Designing a minibinder against a Clostridioides difficile cell wall protein

A tyrosine marks one end of this site, on a strand beside a glutamate, and from there the surface runs across loops to short helices. The target is a cell wall surface anchor family domain protein from Clostridioides difficile, possibly a single domain of it, and the binder is a helical protein of 71 residues.

Target: MKNLSKKAVILSLSLVVVSPLVHKINAQDIEKNREVRYETRKANNLENMTMEEAFPDENFRKVICDKLSILDDGNPIGISQKAIIESTKGLTLGSKSIKNLSGINYFIGLENFSCRGNNLTSLDLSSNINLKELYCNENQLTSLDLSNNRELTTLHCGENNLTT

Starting binder: SPKAERMWELENDLSNAKTFRDVAQAFIDEKKASGNSGSYKKEIEDNQAKHVIQVGKIAEITRLIEELEAA

This is the structural model for those sequences.
């Protein structure tokens, strides 16, 4: 109980909002964005990386290791760990003191994501093209580019430093 | 609300556990169907253990969802 339902931080200014960055998009723009994402994914081959290399932020890496039951043992990420990462559809990272989400680009199947209440100053979700729900409120974001997240239907981005 | 956010988290964890169970089973099925069971014995055993873990998580998370709704 106490503890929390995390009283102070759970109360958010957030509204469930259809993303204001979801614009009318023609088929050529969709295809071009898919090509960019495909090329980015090919450049980031998990099977050549350790967990520390793929997820440099220790707090982020610990949550990933726990939620996905992956060992951070210095060995290269194996095929079954890669399949688990790439097939993960929901990821909840609330209040984990995370500063750097490098590695989120490997979650190519991600549909539901919360990074609420962390210490993020930037958030790059350009590889997460299936994303439908995003909770990134209570961070220190100064910008948020969701132009590649065309399936978003829910966005909570309050309590940040957004000016654009 | 805190209850709605917790429910959302539990529902996502449940969806993941079902996916991970199925991924583990698919790995096992593929190695057995291709005649590679002996060559991949350790990896098959690891995925069998993962499958068991995910089945347990599904049951636990389902119970937590029921408890949260009842509160």
């Amino acid at each position: 109980m106490k503890n929390l339902s995390k009283k102070a931080v759970i109360l958010s200014l957030s509204l469930v909002v259809v993303s204001p960055l979801v614009h009318k998009i023609n088929a050529q723009d969709i295809e071009k964005n898919r090509e960019v994402r495909y090329e980015t994914r090919k450049a980031n081959n998990l099977e050549n990386m350790t967990m520390e290399e793929a997820f440099p932020d220790e707090n982020f890496r610990k949550v990933i290791c726990d939620k996905l039951s992956i060992l951070d043992d210095g060995n290269p990420i194996g095929i079954s760990q890669k399949a688990i990462i790439e097939s993960t559809k929901g990821l909840t990272l609330g209040s984990k003191s995370i500063k750097n989400l490098s590695g989120i680009n490997y979650f190519i199947g991600l549909e539901n994501f919360s990074c609420r209440g962390n210490n993020l100053t930037s958030l790059d979700l350009s590889s997460n093209i299936n994303l439908k729900e995003l909770y990134c409120n209570e961070n220190q974001l100064t910008s948020l580019d969701l132009s590649n997240n065309r399936e978003l239907t829910t966005l909570h981005c309050g309590e940040n430093n957004l000016t654009t | 609300s805190p209850k709605a956010e917790r429910m959302w988290e539990l529902e996502n964890d449940l969806s993941n556990a079902k996916t991970f169970r199925d991924v583990a089973q698919a790995f096992i099925d593929e190695k057995k169907a291709s005649g590679n069971s002996g060559s991949y014995k350790k990896e098959i055993e690891d995925n069998q253990a993962k499958h068991v873990i995910q089945v347990g998580k599904i049951a636990e998370i389902t119970r937590l969802i029921e408890e949260l709704e009842a509160a």

Nothing here was measured in a laboratory: every structure and outcome comes from a computer model. Each variant is made from, and compared with, the best design so far, called the template.

Variant 1. What does Trp8Tyr do in the binder's first helix? Prediction: The variant is more likely to bind, by the model, and becomes the template. Tryptophan lay against the target's Thr92, Asn112, Phe113, Ser114 and Tyr135 and hydrogen-bonded to Glu133. Tyrosine keeps only Thr92, Tyr135 and that bond, while the binder shifts and its Glu9 forms a salt bridge with the target's Lys67. The smaller ring may let the helix settle better.

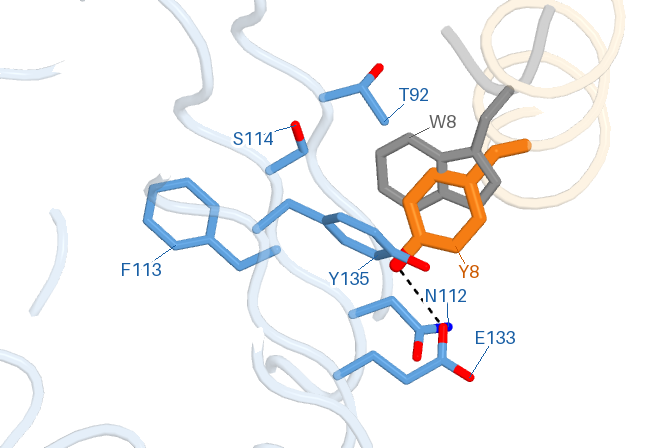
Trp8Tyr near the target's Thr92, Glu133 and Tyr135, with the old side chain gray, the new one orange and target residues blue. These views use one predicted model apiece and draw its polar contacts as dashes; only those that persist from model to model count as bonds in the text.

Variant 2. How do Ala26Val and Phe27Val fare, further along that helix? Prediction: By the model, binding is less likely, so the template stays. Neither original residue had a steady target contact. In the shifted pose, Val26 meets the target's Lys7, outside the main site, and Val27 has no partner. Valine's branched side chain suits helices poorly, which could explain the loss.

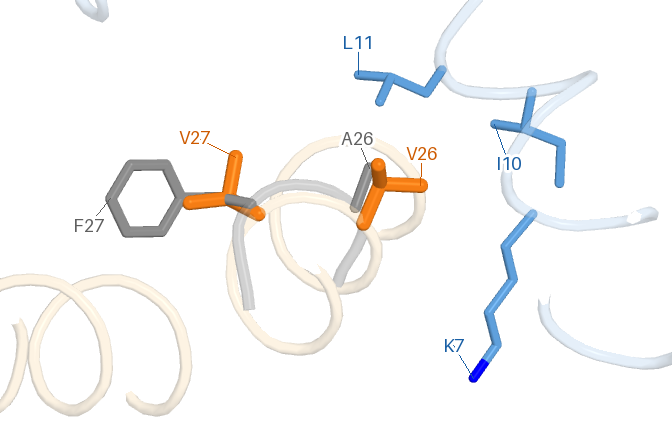
Ala26Val and Phe27Val near the target's Lys7, Ile10 and Leu11, with the old binder overlaid on the new pose.

Variant 3. What if Tyr8Val accompanies Ala26Val? Prediction: This pair is far less likely to bind, by the model, and is dropped. No reliable pose emerges. Valine has neither the ring that met the target's Thr92 and Tyr135 nor the hydroxyl that reached Glu133. That is a plausible cause, though Ala26Val may contribute.

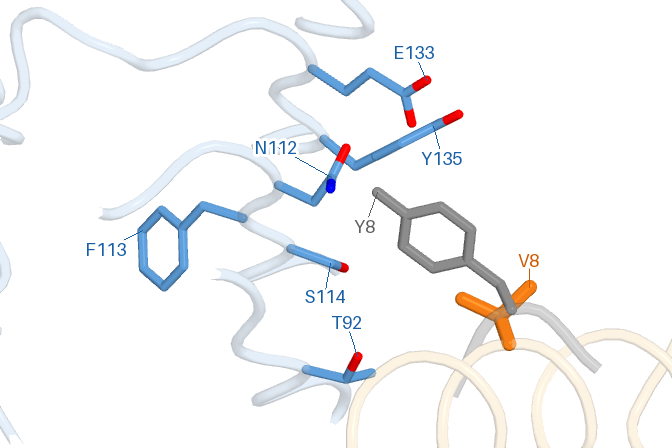
Tyr8Val beside the target's Thr92, Glu133 and Tyr135.

Variant 4. What follows from Glu9Asn with Phe20Lys, both in the first helix? Prediction: The model finds binding far less likely, and neither is kept. The binder cannot be placed with confidence. Asn9 lacks the charge that paired with the target's Lys67, and Lys20 puts a charge where phenylalanine rested on the target's largely nonpolar Leu68, Ile84 and Thr88. Either could be responsible.

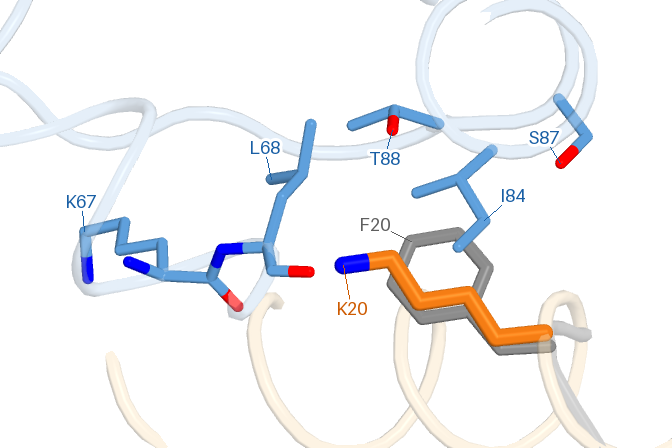
Phe20Lys near the target's Leu68, Ile84 and Thr88, with the variant overlaid on the earlier pose.

Variant 5. And Asn16Ser with Phe20Arg, a turn apart? Prediction: The variant is far less likely to bind in the model and is set aside. Its pose is uncertain. The binder's Asn16 hydrogen-bonded to the backbone of the target's Lys89 and Gly90, which serine may be too short to reach. Arginine brings a charge to the nonpolar patch, probably a poor match, but the effects cannot be separated.

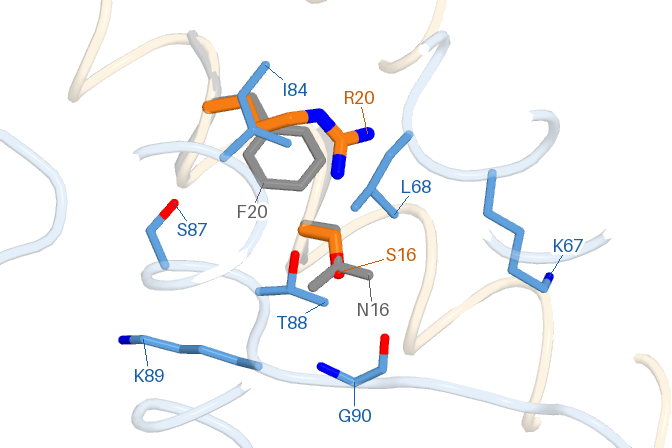
Asn16Ser and Phe20Arg near the target's Leu68, Ile84, Lys89 and Gly90, with the variant overlaid on the earlier pose.

Variant 6. What does Tyr8Phe do alone? Prediction: It makes binding less likely, by the model, and Tyr8 stays. The ring still meets the target's Thr92 and Tyr135 and adds Asn112, but the hydrogen bond to Glu133 disappears with the hydroxyl. Tryptophan and tyrosine both supply that bond, suggesting that a donor is useful here.

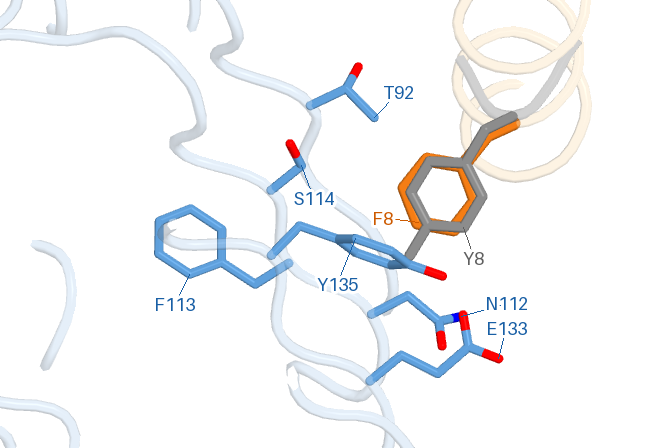
Tyr8Phe among the target's Thr92, Asn112, Glu133 and Tyr135.

Variant 7. How does Tyr8Thr combine with Phe20Trp? Prediction: Binding becomes far less likely, by the model, and the template is unchanged. There is no dependable pose to inspect. Threonine has a hydroxyl but probably cannot reach the target's Glu133, while tryptophan may crowd its Leu68 and Ile84. Neither mutation is tested alone.

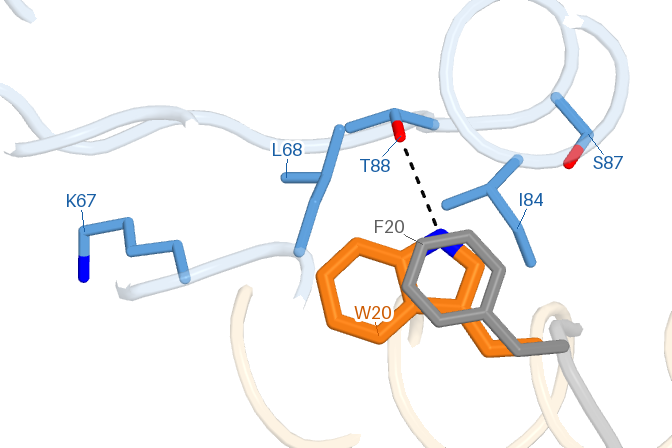
Phe20Trp beside the target's Leu68, Ile84 and Thr88.

Variant 8. What about Glu43Asp, in the binder's second helix? Prediction: The variant is about as likely to bind, by the model, and is not adopted. Although the pose moves, neither acid makes steady contact with the target, so shortening this side chain apparently matters little.

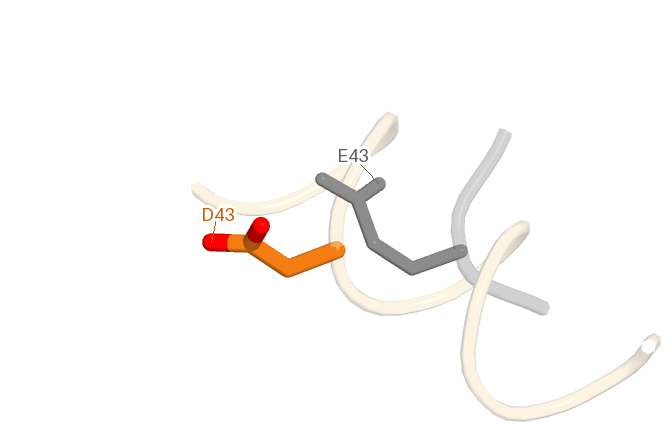
Glu43Asp, with no target residue close enough to draw.

Variant 9. What happens with Glu5Tyr, near the start of the first helix? Prediction: The model rates it less likely to bind, so Glu5 remains. Glutamate formed a salt bridge with the target's Arg116. Tyrosine instead leans on Ser114, Arg116 and Tyr135 and hydrogen-bonds to Ser114. As the binder shifts, its Tyr8 gains the target's Asn112 and Phe113 backbone but loses Glu133, and its Glu9 parts from Lys67. The new contacts seem not to repay the lost bonds to charged residues.

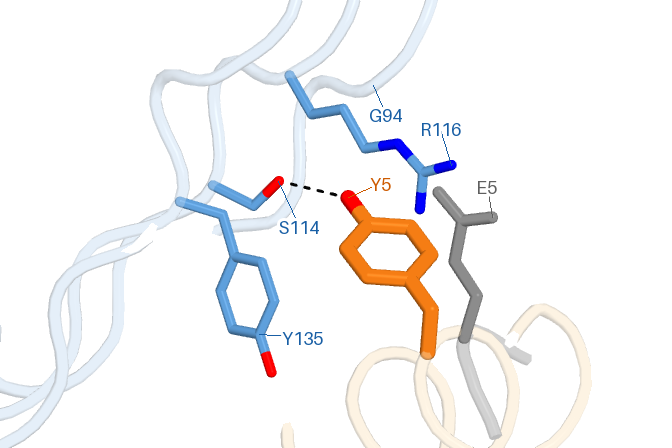
Glu5Tyr near the target's Ser114, Arg116 and Tyr135.

Variant 10. How do Asn12Ile and Val23Ile affect the first helix? Prediction: Together they make binding more likely, by the model, and give the new template. Asn12 touched the target's Gly90 and hydrogen-bonded to Asn112, whereas Ile12 lies across Gly90, Thr92 and Asn112. Val23 grazed the target's Ser87, and Ile23 also brushes Ala83. The pose shifts, costing the binder's Asn16 its bond to the target's Lys89 backbone. Added nonpolar contact may outweigh the lost bonds, though neither mutation can be credited alone.

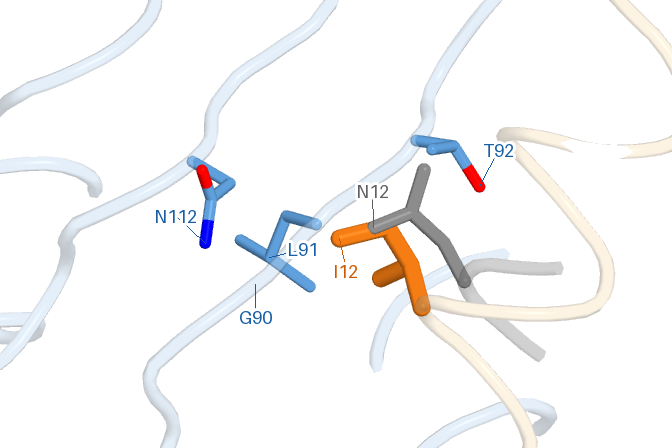
Asn12Ile against the target's Gly90, Thr92 and Asn112.

Variant 11. What do Glu9Arg and Ala26Lys do to the same helix? Prediction: By the model, this variant is far less likely to bind, and it is discarded. Arg9 touches the target's Thr92 as glutamate did, and position 26 still has no steady partner. The binder's Ile23 gains the target's Ile84, while its Lys50 loses a hydrogen bond to Ser80. These changes hardly explain so large a drop, but repulsion between Arg9 and the target's Lys67 might.

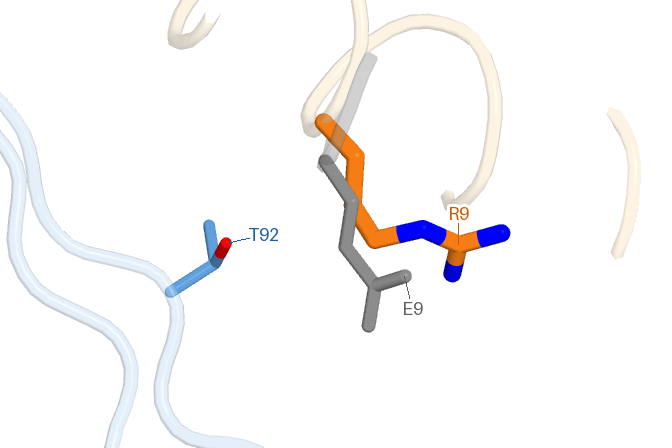
Glu9Arg beside the target's Thr92.

Variant 12. What of Gly35Pro in a binder loop, with Tyr40Asp in the second helix? Prediction: The pair is more likely to bind, by the model, and both are carried forward. Neither position steadily touches the target before or after. Elsewhere, the binder's Ile23 settles on the target's Ala83 and Ile84 and its Phe27 reaches Ile79, while its Ile12 leaves Asn112. The effect appears indirect, perhaps because proline stiffens the loop or aspartate suits the start of a helix.

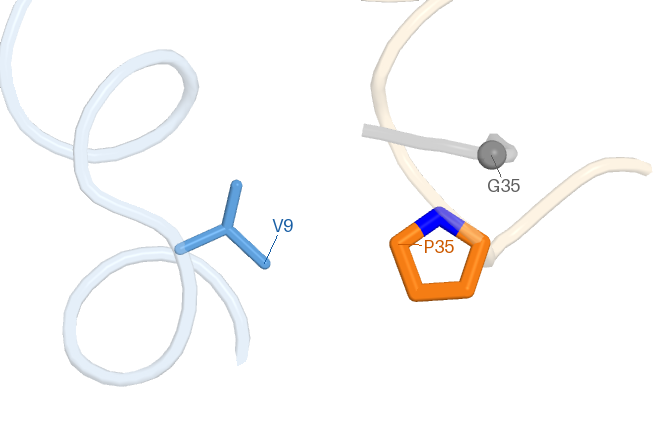
Gly35Pro near the target's Val9, with the old binder overlaid on the new pose.

Variant 13. What does Lys50Met do in the second helix? Prediction: The model makes it more likely to bind, and it takes over as the template. Lysine hydrogen-bonded to the target's Ser80, while methionine rests against Ser69 and Ile84. The pose shifts, and the binder's Lys57 loses its bond to the target's Lys67 backbone. A flexible, uncharged side chain plausibly completes the nonpolar cluster around Ile84.

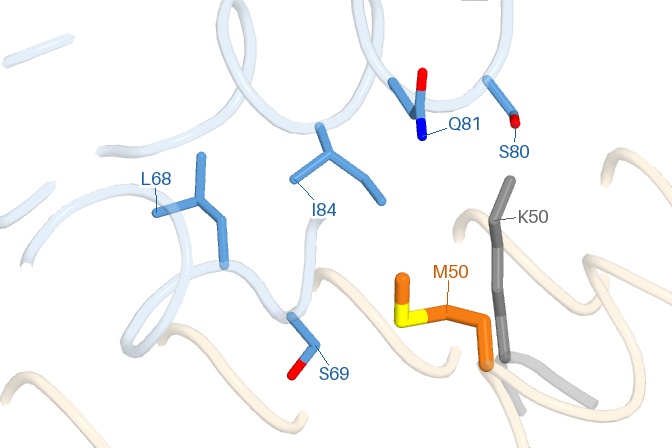
Lys50Met among the target's Ser69, Ser80 and Ile84.

Variant 14. How do Glu5Asp and Glu11Lys fare in the first helix? Prediction: The modelled likelihood of binding is about the same, and the template stands. Despite a shift in pose, Asp5 keeps the salt bridge to the target's Arg116. Position 11 has no steady target contact with either charge, which may be why the reversal is tolerated.

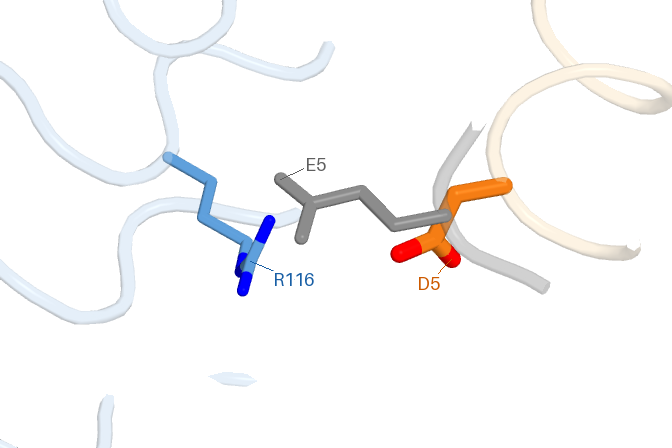
Glu5Asp beside the target's Arg116.

Variant 15. And Glu5Asp by itself? Prediction: Binding is about as likely as before, by the model, so Glu5 is retained. Both acids pair with the target's Arg116. Alongside the tyrosine result, this suggests that charge matters more here than length.

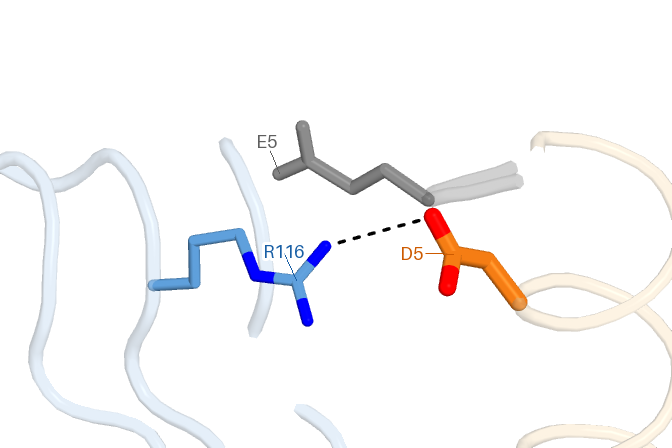
Glu5Asp alone, with the target's Arg116.

Variant 16. What comes of Glu9His with Asp13Tyr, a turn apart in the first helix? Prediction: The variant is far less likely to bind, by the model, and is not kept. In this template both acids form salt bridges with the target's Lys67, and both bridges vanish. His9 still touches the target's Thr92. Tyr13 lies against Lys67 and Thr92, hydrogen-bonding to the latter's side chain and backbone, while the binder's Tyr8 loses Thr92. Leaving the lysine without an acidic partner probably costs more than these contacts return.

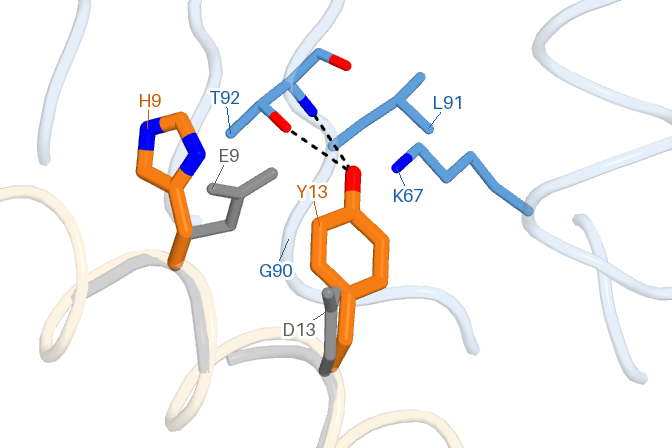
Glu9His and Asp13Tyr near the target's Lys67 and Thr92, with the old binder overlaid on the new pose.

The best design is variant 13, carrying Trp8Tyr, Asn12Ile, Val23Ile, Gly35Pro, Tyr40Asp and Lys50Met. By the model, it is far more likely to bind than the starting binder, and its interface is predicted with confidence.

Final binder: SPKAERMYELEIDLSNAKTFRDIAQAFIDEKKASPNSGSDKKEIEDNQAMHVIQVGKIAEITRLIEELEAA

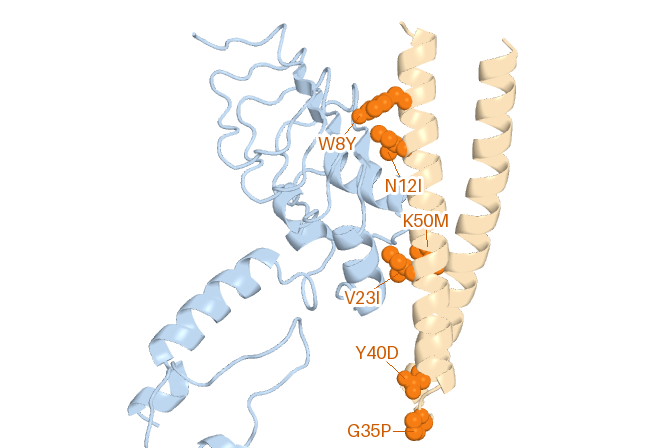
The final complex, with the target pale blue, the binder pale orange and side chains that differ from the start as orange spheres.

Along the binder's first helix, the predictions favor an acid of either length at position 5 for the target's Arg116, and acids at 9 and 13 for its Lys67. They prefer tyrosine at 8, with its ring on the target's Thr92 and Tyr135 and its hydroxyl on Glu133. The binder's Ile12 and Asn16 meet the target's Gly90, by nonpolar contact and a backbone hydrogen bond respectively.

At the other end, they favor nonpolar side chains: the binder's Phe20, Ile23, Phe27 and Met50 cover the target's Leu68, Ile79, Ala83 and Ile84. Beside them, the binder's Gln54 and Lys57 hydrogen-bond to the target's Ser69, and Lys57 also to the Asp66 backbone, though neither position was varied. Pro35 and Asp40 may help the binder indirectly.

The predictions argue against losing the hydroxyl at binder position 8 or trading the acid at 5 for tyrosine. With less certainty, because the mutations came in pairs, they also disfavor small residues at 8, charged or bulkier residues at 20, valines at 26 and 27, and removing the acids that face the target's Lys67.